User: What surface does this 63-residue minibinder cover on its target, a glutathione transferase from Glomerellales?

Target: MSRITLFTDSRFPCPRRLELVIVELGLTINETREFDVFKREQKTPELEKLNPSGAVPFIQDDTYDPPLVLAESRAIARYLVRQYGQGQPTEKSLVPDPQDTRAWAAFEEAASIEQTAFDVAANPLVFEEYFKPKYMGRSPDAEKSQALKQRLSTALDVLDKKLSKTKFMAGDLDE

Starting binder: MNFRKIYDDVKKELEKINGDVEEFFESPYRLDIFYALAYLSIFIENGDKEYIKILKKFFKIKI

Expert: A mostly helical one. Binder helix 3 runs from a hydrophobic patch around target V21, L94 and F107, past the charged R17 and E114, to V126 and Y130. Helix 1 lies against target L20 and V23, and helix 4 against target F118 and L156. All structures and effects here come from a prediction model, and real binding may differ.

User: What does the binder replacement Y35S do?

Expert: Predicted affinity rises. In helix 3, tyrosine lies against target R17 and E114 and reaches R74, A77 and R78. Serine gives up that reach and hydrogen-bonds to R17 and E114, suggesting that a small polar group suits this charged spot. This mutant becomes the parent sequence.

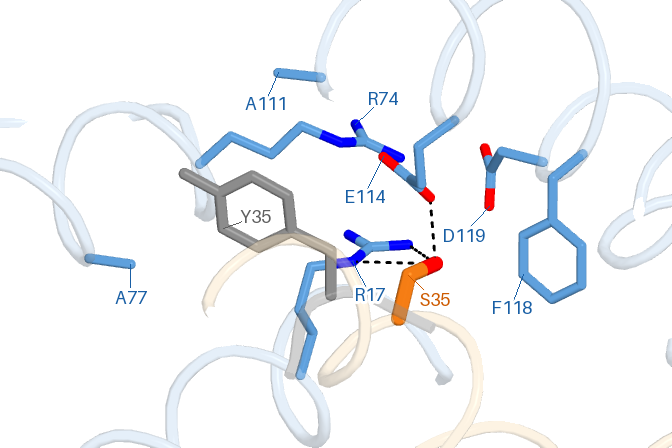
Y35S near target R17, R74 and E114, with the old side chain gray, the new one orange and target residues blue. Throughout, dashed lines are the polar contacts of just the one model drawn; the discussion ignores those that don't recur across predictions.

User: And S35R/N46D?

Expert: The modelled interface deteriorates sharply. Arginine forms salt bridges with target E114 and D119 but brings its positive charge close to target R17. Position 46 touches target Y130 either way. Repulsion or crowding at 35 is plausible, though neither replacement is tested alone.

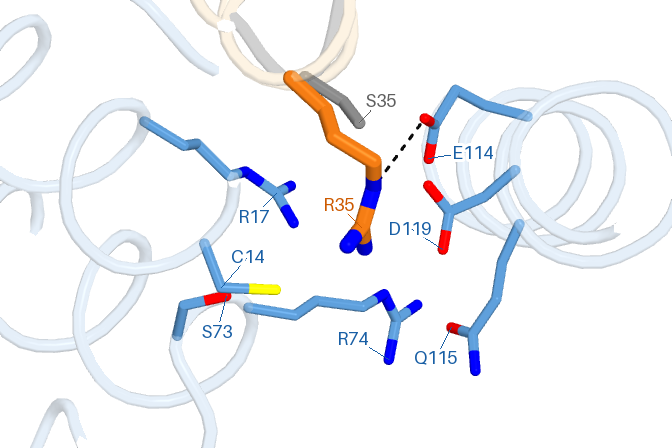
S35R near target R17, E114 and D119.

User: What about Y7I/I33V/F43M/E45H?

Expert: This is expected to be a much weaker binder, and it cannot be placed reliably. In the parent sequence, Y7 hydrogen-bonds to target E24, F43 rests on target V126 and Y130, and E45 pairs with target R16, while I33 has no consistent partner. Losing the rings or the charge could matter.

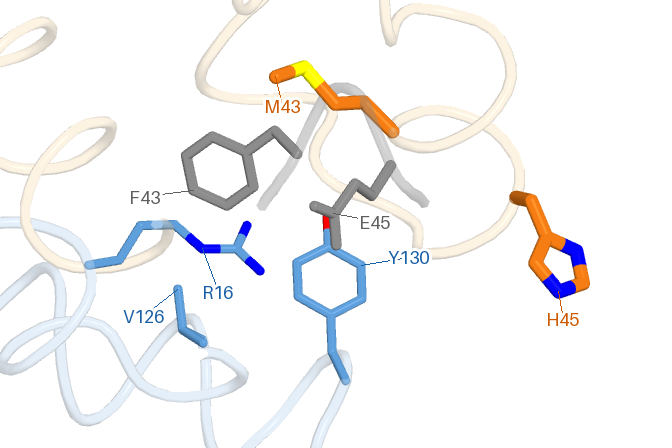
E45H and F43M overlaid on the earlier pose, near target R16, V126 and Y130.

User: How does Y7F/A36M/L37Y/I42D fare?

Expert: Predicted affinity falls steeply, and the binding position becomes uncertain. Y7F removes the hydroxyl that bonds to target E24, while A36M and L37Y add bulk near target F118 and L20. I42D puts a charge where isoleucine nestles among target P13, R16, V126 and Y130. Burying a charge is usually costly, but any of these could contribute.

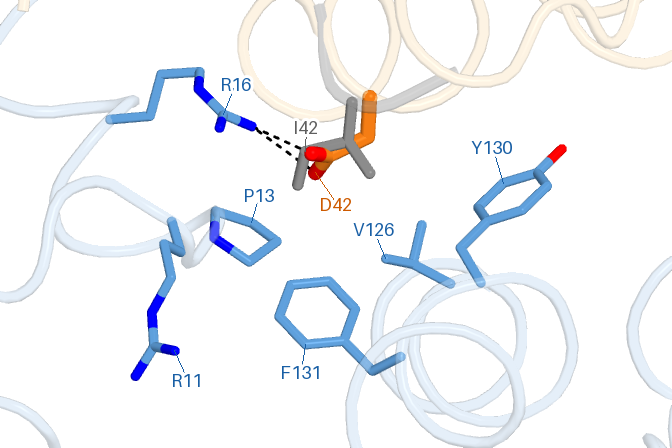
I42D among target P13, R16, V126 and Y130.

User: What happens with F34K?

Expert: The modelled interface deteriorates. This helix 3 phenylalanine covers target L20, V21, E24 and L94. Lysine keeps V21 and forms a salt bridge with E24 but leaves L20 and L94, so the charge pair apparently cannot repay the lost hydrophobic packing.

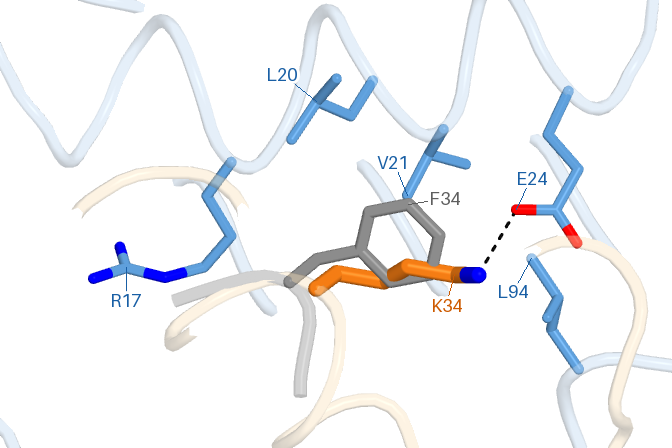
F34K beside target L20, V21, E24 and L94.

User: And with P28Y/S41Y?

Expert: A far weaker binder is expected, with no dependable placement. Binder P28 sits in a loop against target E91, and S41 in helix 3 hydrogen-bonds to target R16. Tyrosines might reshape the loop or crowd that arginine, but their effects cannot be separated.

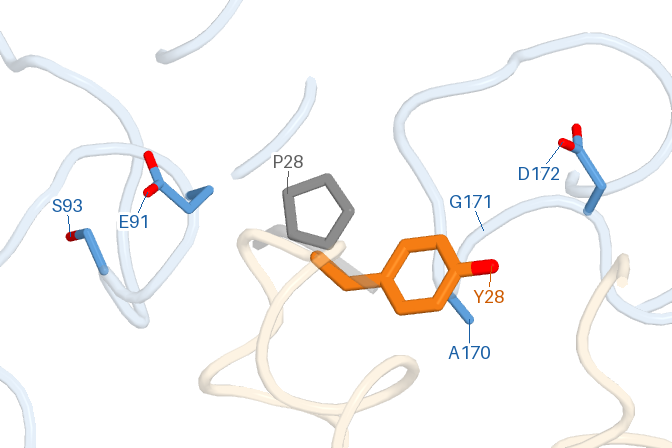
P28Y near target E91 and S93.

User: What does F3R/F34Y do?

Expert: Predicted affinity stays about level. In helix 1, F3 touches target L6 and E19, whereas arginine forms a salt bridge with E19, lies along V23 and hydrogen-bonds to T32. Binder Y34 gains a hydrogen bond to target E24 but loses target L94. The parent sequence still carries only Y35S.

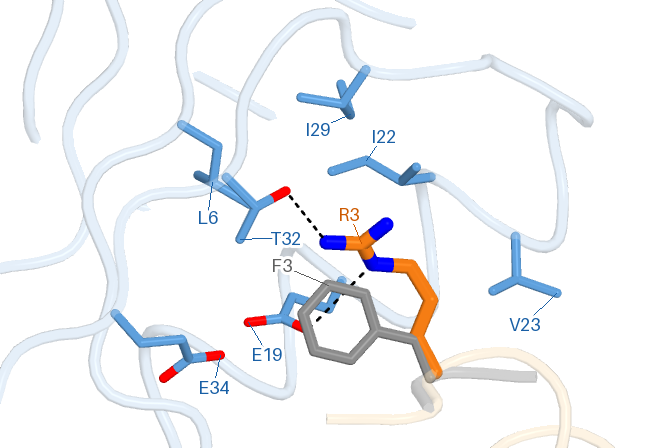
F3R near target L6, E19, V23 and T32.

User: How about F3L/I6W/Y29K/S41N?

Expert: The modelled interface deteriorates badly, leaving no trustworthy arrangement to inspect. The replacements alter helix 1 near target L6, E19 and L20, remove a loop ring from target V95 and P96, and change the serine bonded to target R16. Which matters most is unclear.

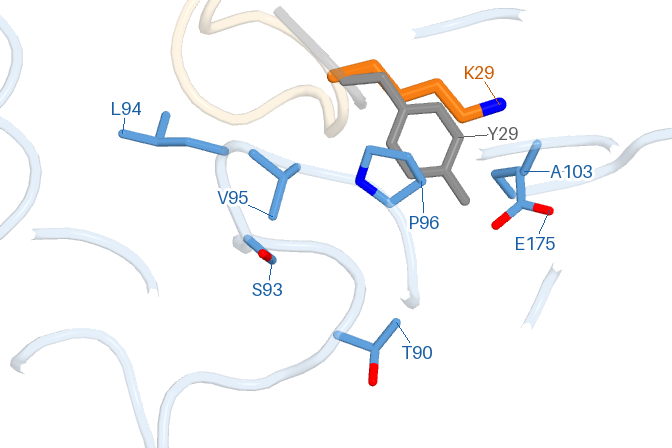
Y29K near target S93, V95 and P96.

User: And F3R/S27H?

Expert: This mutant is expected to be a stronger binder. R3 again engages target E19, V23 and T32, and the loop histidine grazes target E91, where serine has no stable contact. Since F3R/F34Y makes little difference, arginine cannot simply take the credit, and the contacts leave the gain partly unexplained. Both replacements join the parent sequence.

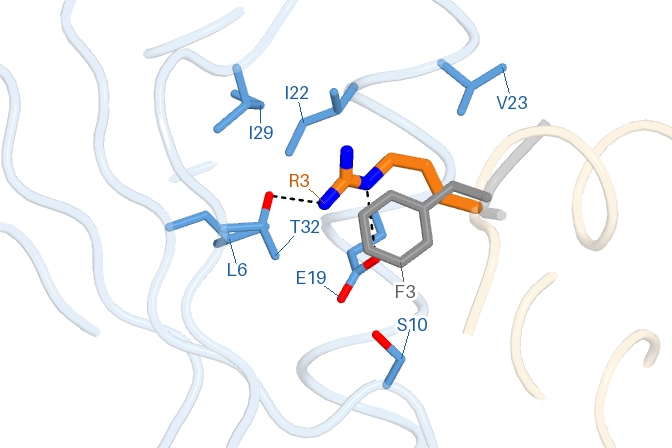
F3R beside target E19, V23 and T32.

User: What comes of D32I?

Expert: Predicted affinity is essentially unchanged. Near the start of helix 3, aspartate touches target A111, and isoleucine extends to F107 and A110 as well. Meanwhile binder Y29 loses its hold on target S93 and V95, perhaps offsetting the added packing. The parent sequence keeps D32.

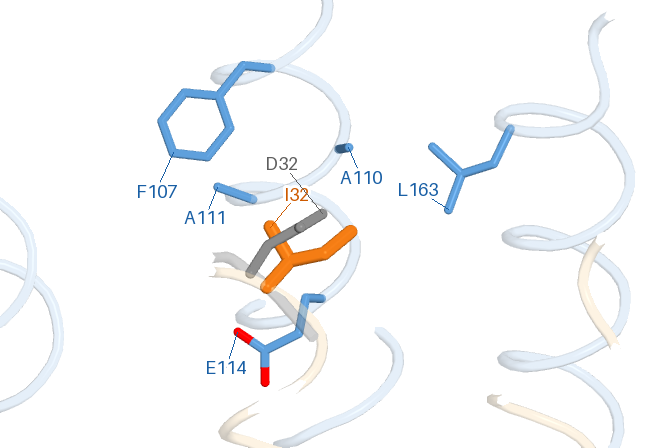
D32I against target F107, A110 and A111.

User: What about M1W/I6M/R30W/I42E?

Expert: Predicted affinity falls a long way, and the binder shifts on the target. Position 30 leaves target E24 and L94 for V126 and Y130, which binder I42 normally covers. Binder E42 lands by target R78, forming a salt bridge but approaching the like-charged E114. Binder W1 and M6 stay near target S10 and L20. Losing the anchors at 30 and 42 may drive the shift.

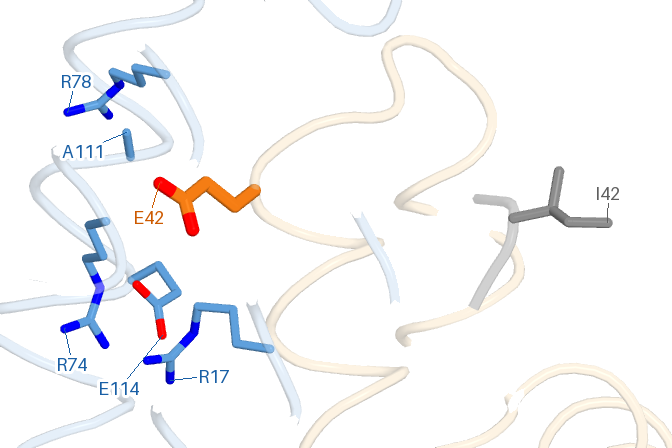
I42E with the old binder overlaid on the new pose, near target R78 and E114.

User: And F34V/A38Y?

Expert: The modelled interface deteriorates severely, with no reliable docking position. Valine offers less surface to the patch around target L20 and L94, while tyrosine replaces an alanine tucked against target R16 and R17. A gap at one site and crowding at the other are both plausible.

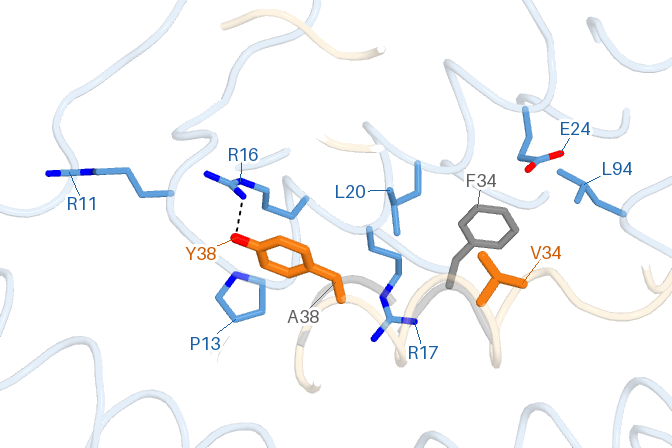
A38Y and F34V near target R16, R17, L20 and L94.

User: How does I6E fare?

Expert: It is expected to be a weaker binder. Isoleucine in helix 1 leans on target R16 and L20, whereas glutamate only brushes them and forms no salt bridge. Binder R3 also moves from target V23 and T32 toward S10 and the positive R16. Nonpolar packing at 6 may help seat this helix.

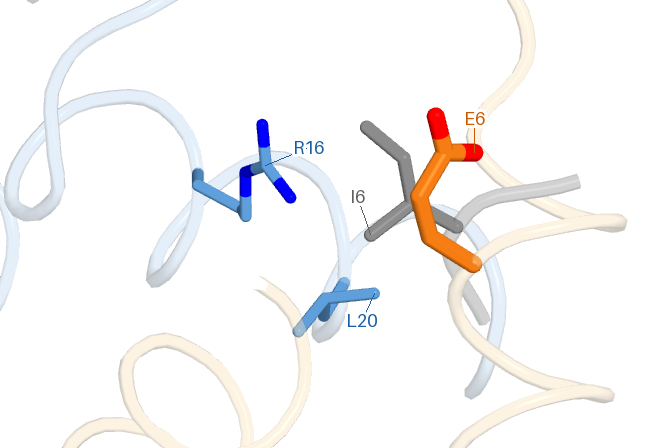
I6E beside target R16 and L20.

User: What does Y29F/R30K/I61S/K62V do?

Expert: The modelled interface improves. In the binder's loop, F29 gives up tyrosine's contacts with target S93, V95 and P96. K30 loses arginine's salt bridge to target E24 but stays against L94 and bonds to the S93 backbone. In helix 4, S61 hydrogen-bonds to target D160, and V62 takes over the contact that I61 makes with target L163. No replacement can be singled out, and all enter the parent sequence.

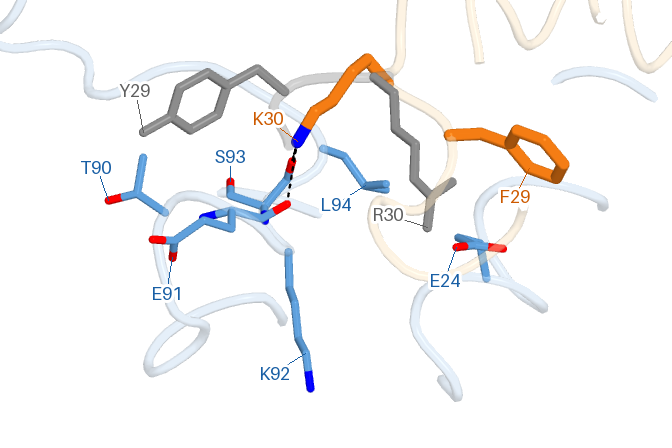
Y29F and R30K with the old binder overlaid on the new pose, near target E24, S93 and L94.

User: What about F34Y alone?

Expert: Predicted affinity holds about steady. Tyrosine keeps phenylalanine's contacts with target L20, V21, E24 and L94 and adds a hydrogen bond to E24. Given the lysine result, the ring seems to be what counts. F34 stays.

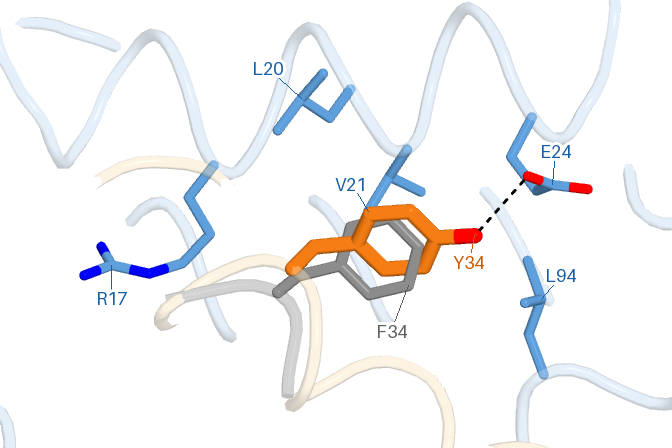
F34Y beside target L20, V21, E24 and L94.

User: And S35Y?

Expert: Predicted affinity falls. Tyrosine regains its bond to the backbone of target R74 but sacrifices serine's hydrogen bonds to target R17 and E114. This mirrors Y35S in a different background and supports a small polar residue here, so S35 stays.

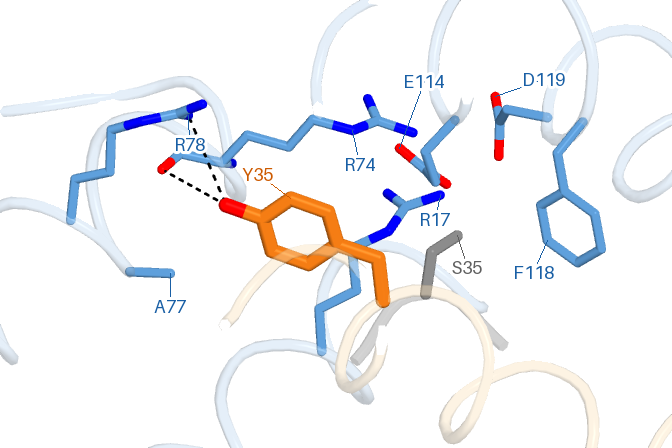
S35Y near target R17, R74 and E114.

User: Which design comes out best overall?

Expert: The one carrying F3R/S27H/Y29F/R30K/Y35S/I61S/K62V, which is expected to be a much stronger binder than the start.

Its sequence: MNRRKIYDDVKKELEKINGDVEEFFEHPFKLDIFSALAYLSIFIENGDKEYIKILKKFFKSVI

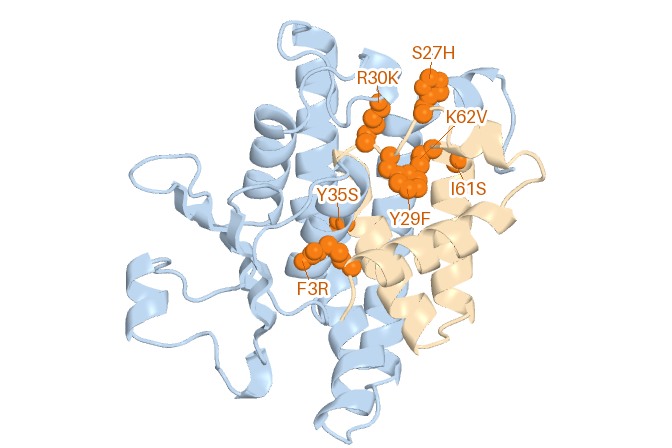
The whole final complex, with the target pale blue, the binder pale orange and side chains that differ from the start as orange spheres.

User: So what does this target want from a binder?

Expert: The predictions favor a helix 3 that is hydrophobic toward both ends, with a small polar residue where it crosses target R17 and E114. The clearest evidence is for serine at binder position 35, an aromatic ring at 34 over target L20 and V21, and, in helix 1, isoleucine rather than glutamate at 6. Position 32 accepts aspartate or isoleucine.

Other preferences rest on modelled contacts or combined replacements. Binder L31 fills the patch around target L94 and F107, Y39 lies on target F118 and bonds to D119 and N123, and I42 and F43 cover target V126. Binder S41 and E45 give target R16 polar partners, while binder R3 and Y7 meet target E19 and E24. In helix 4, the nonpolar L55, F58 and V62 follow target L156, L159 and L163.

The predictions disfavor trading hydrophobic packing for charge at binder positions 6 and 34, and possibly 42, even with an opposite charge nearby. They also argue against bulk at 35 and, less certainly, at 38 and 41, where the helix passes close to target R16 and R17.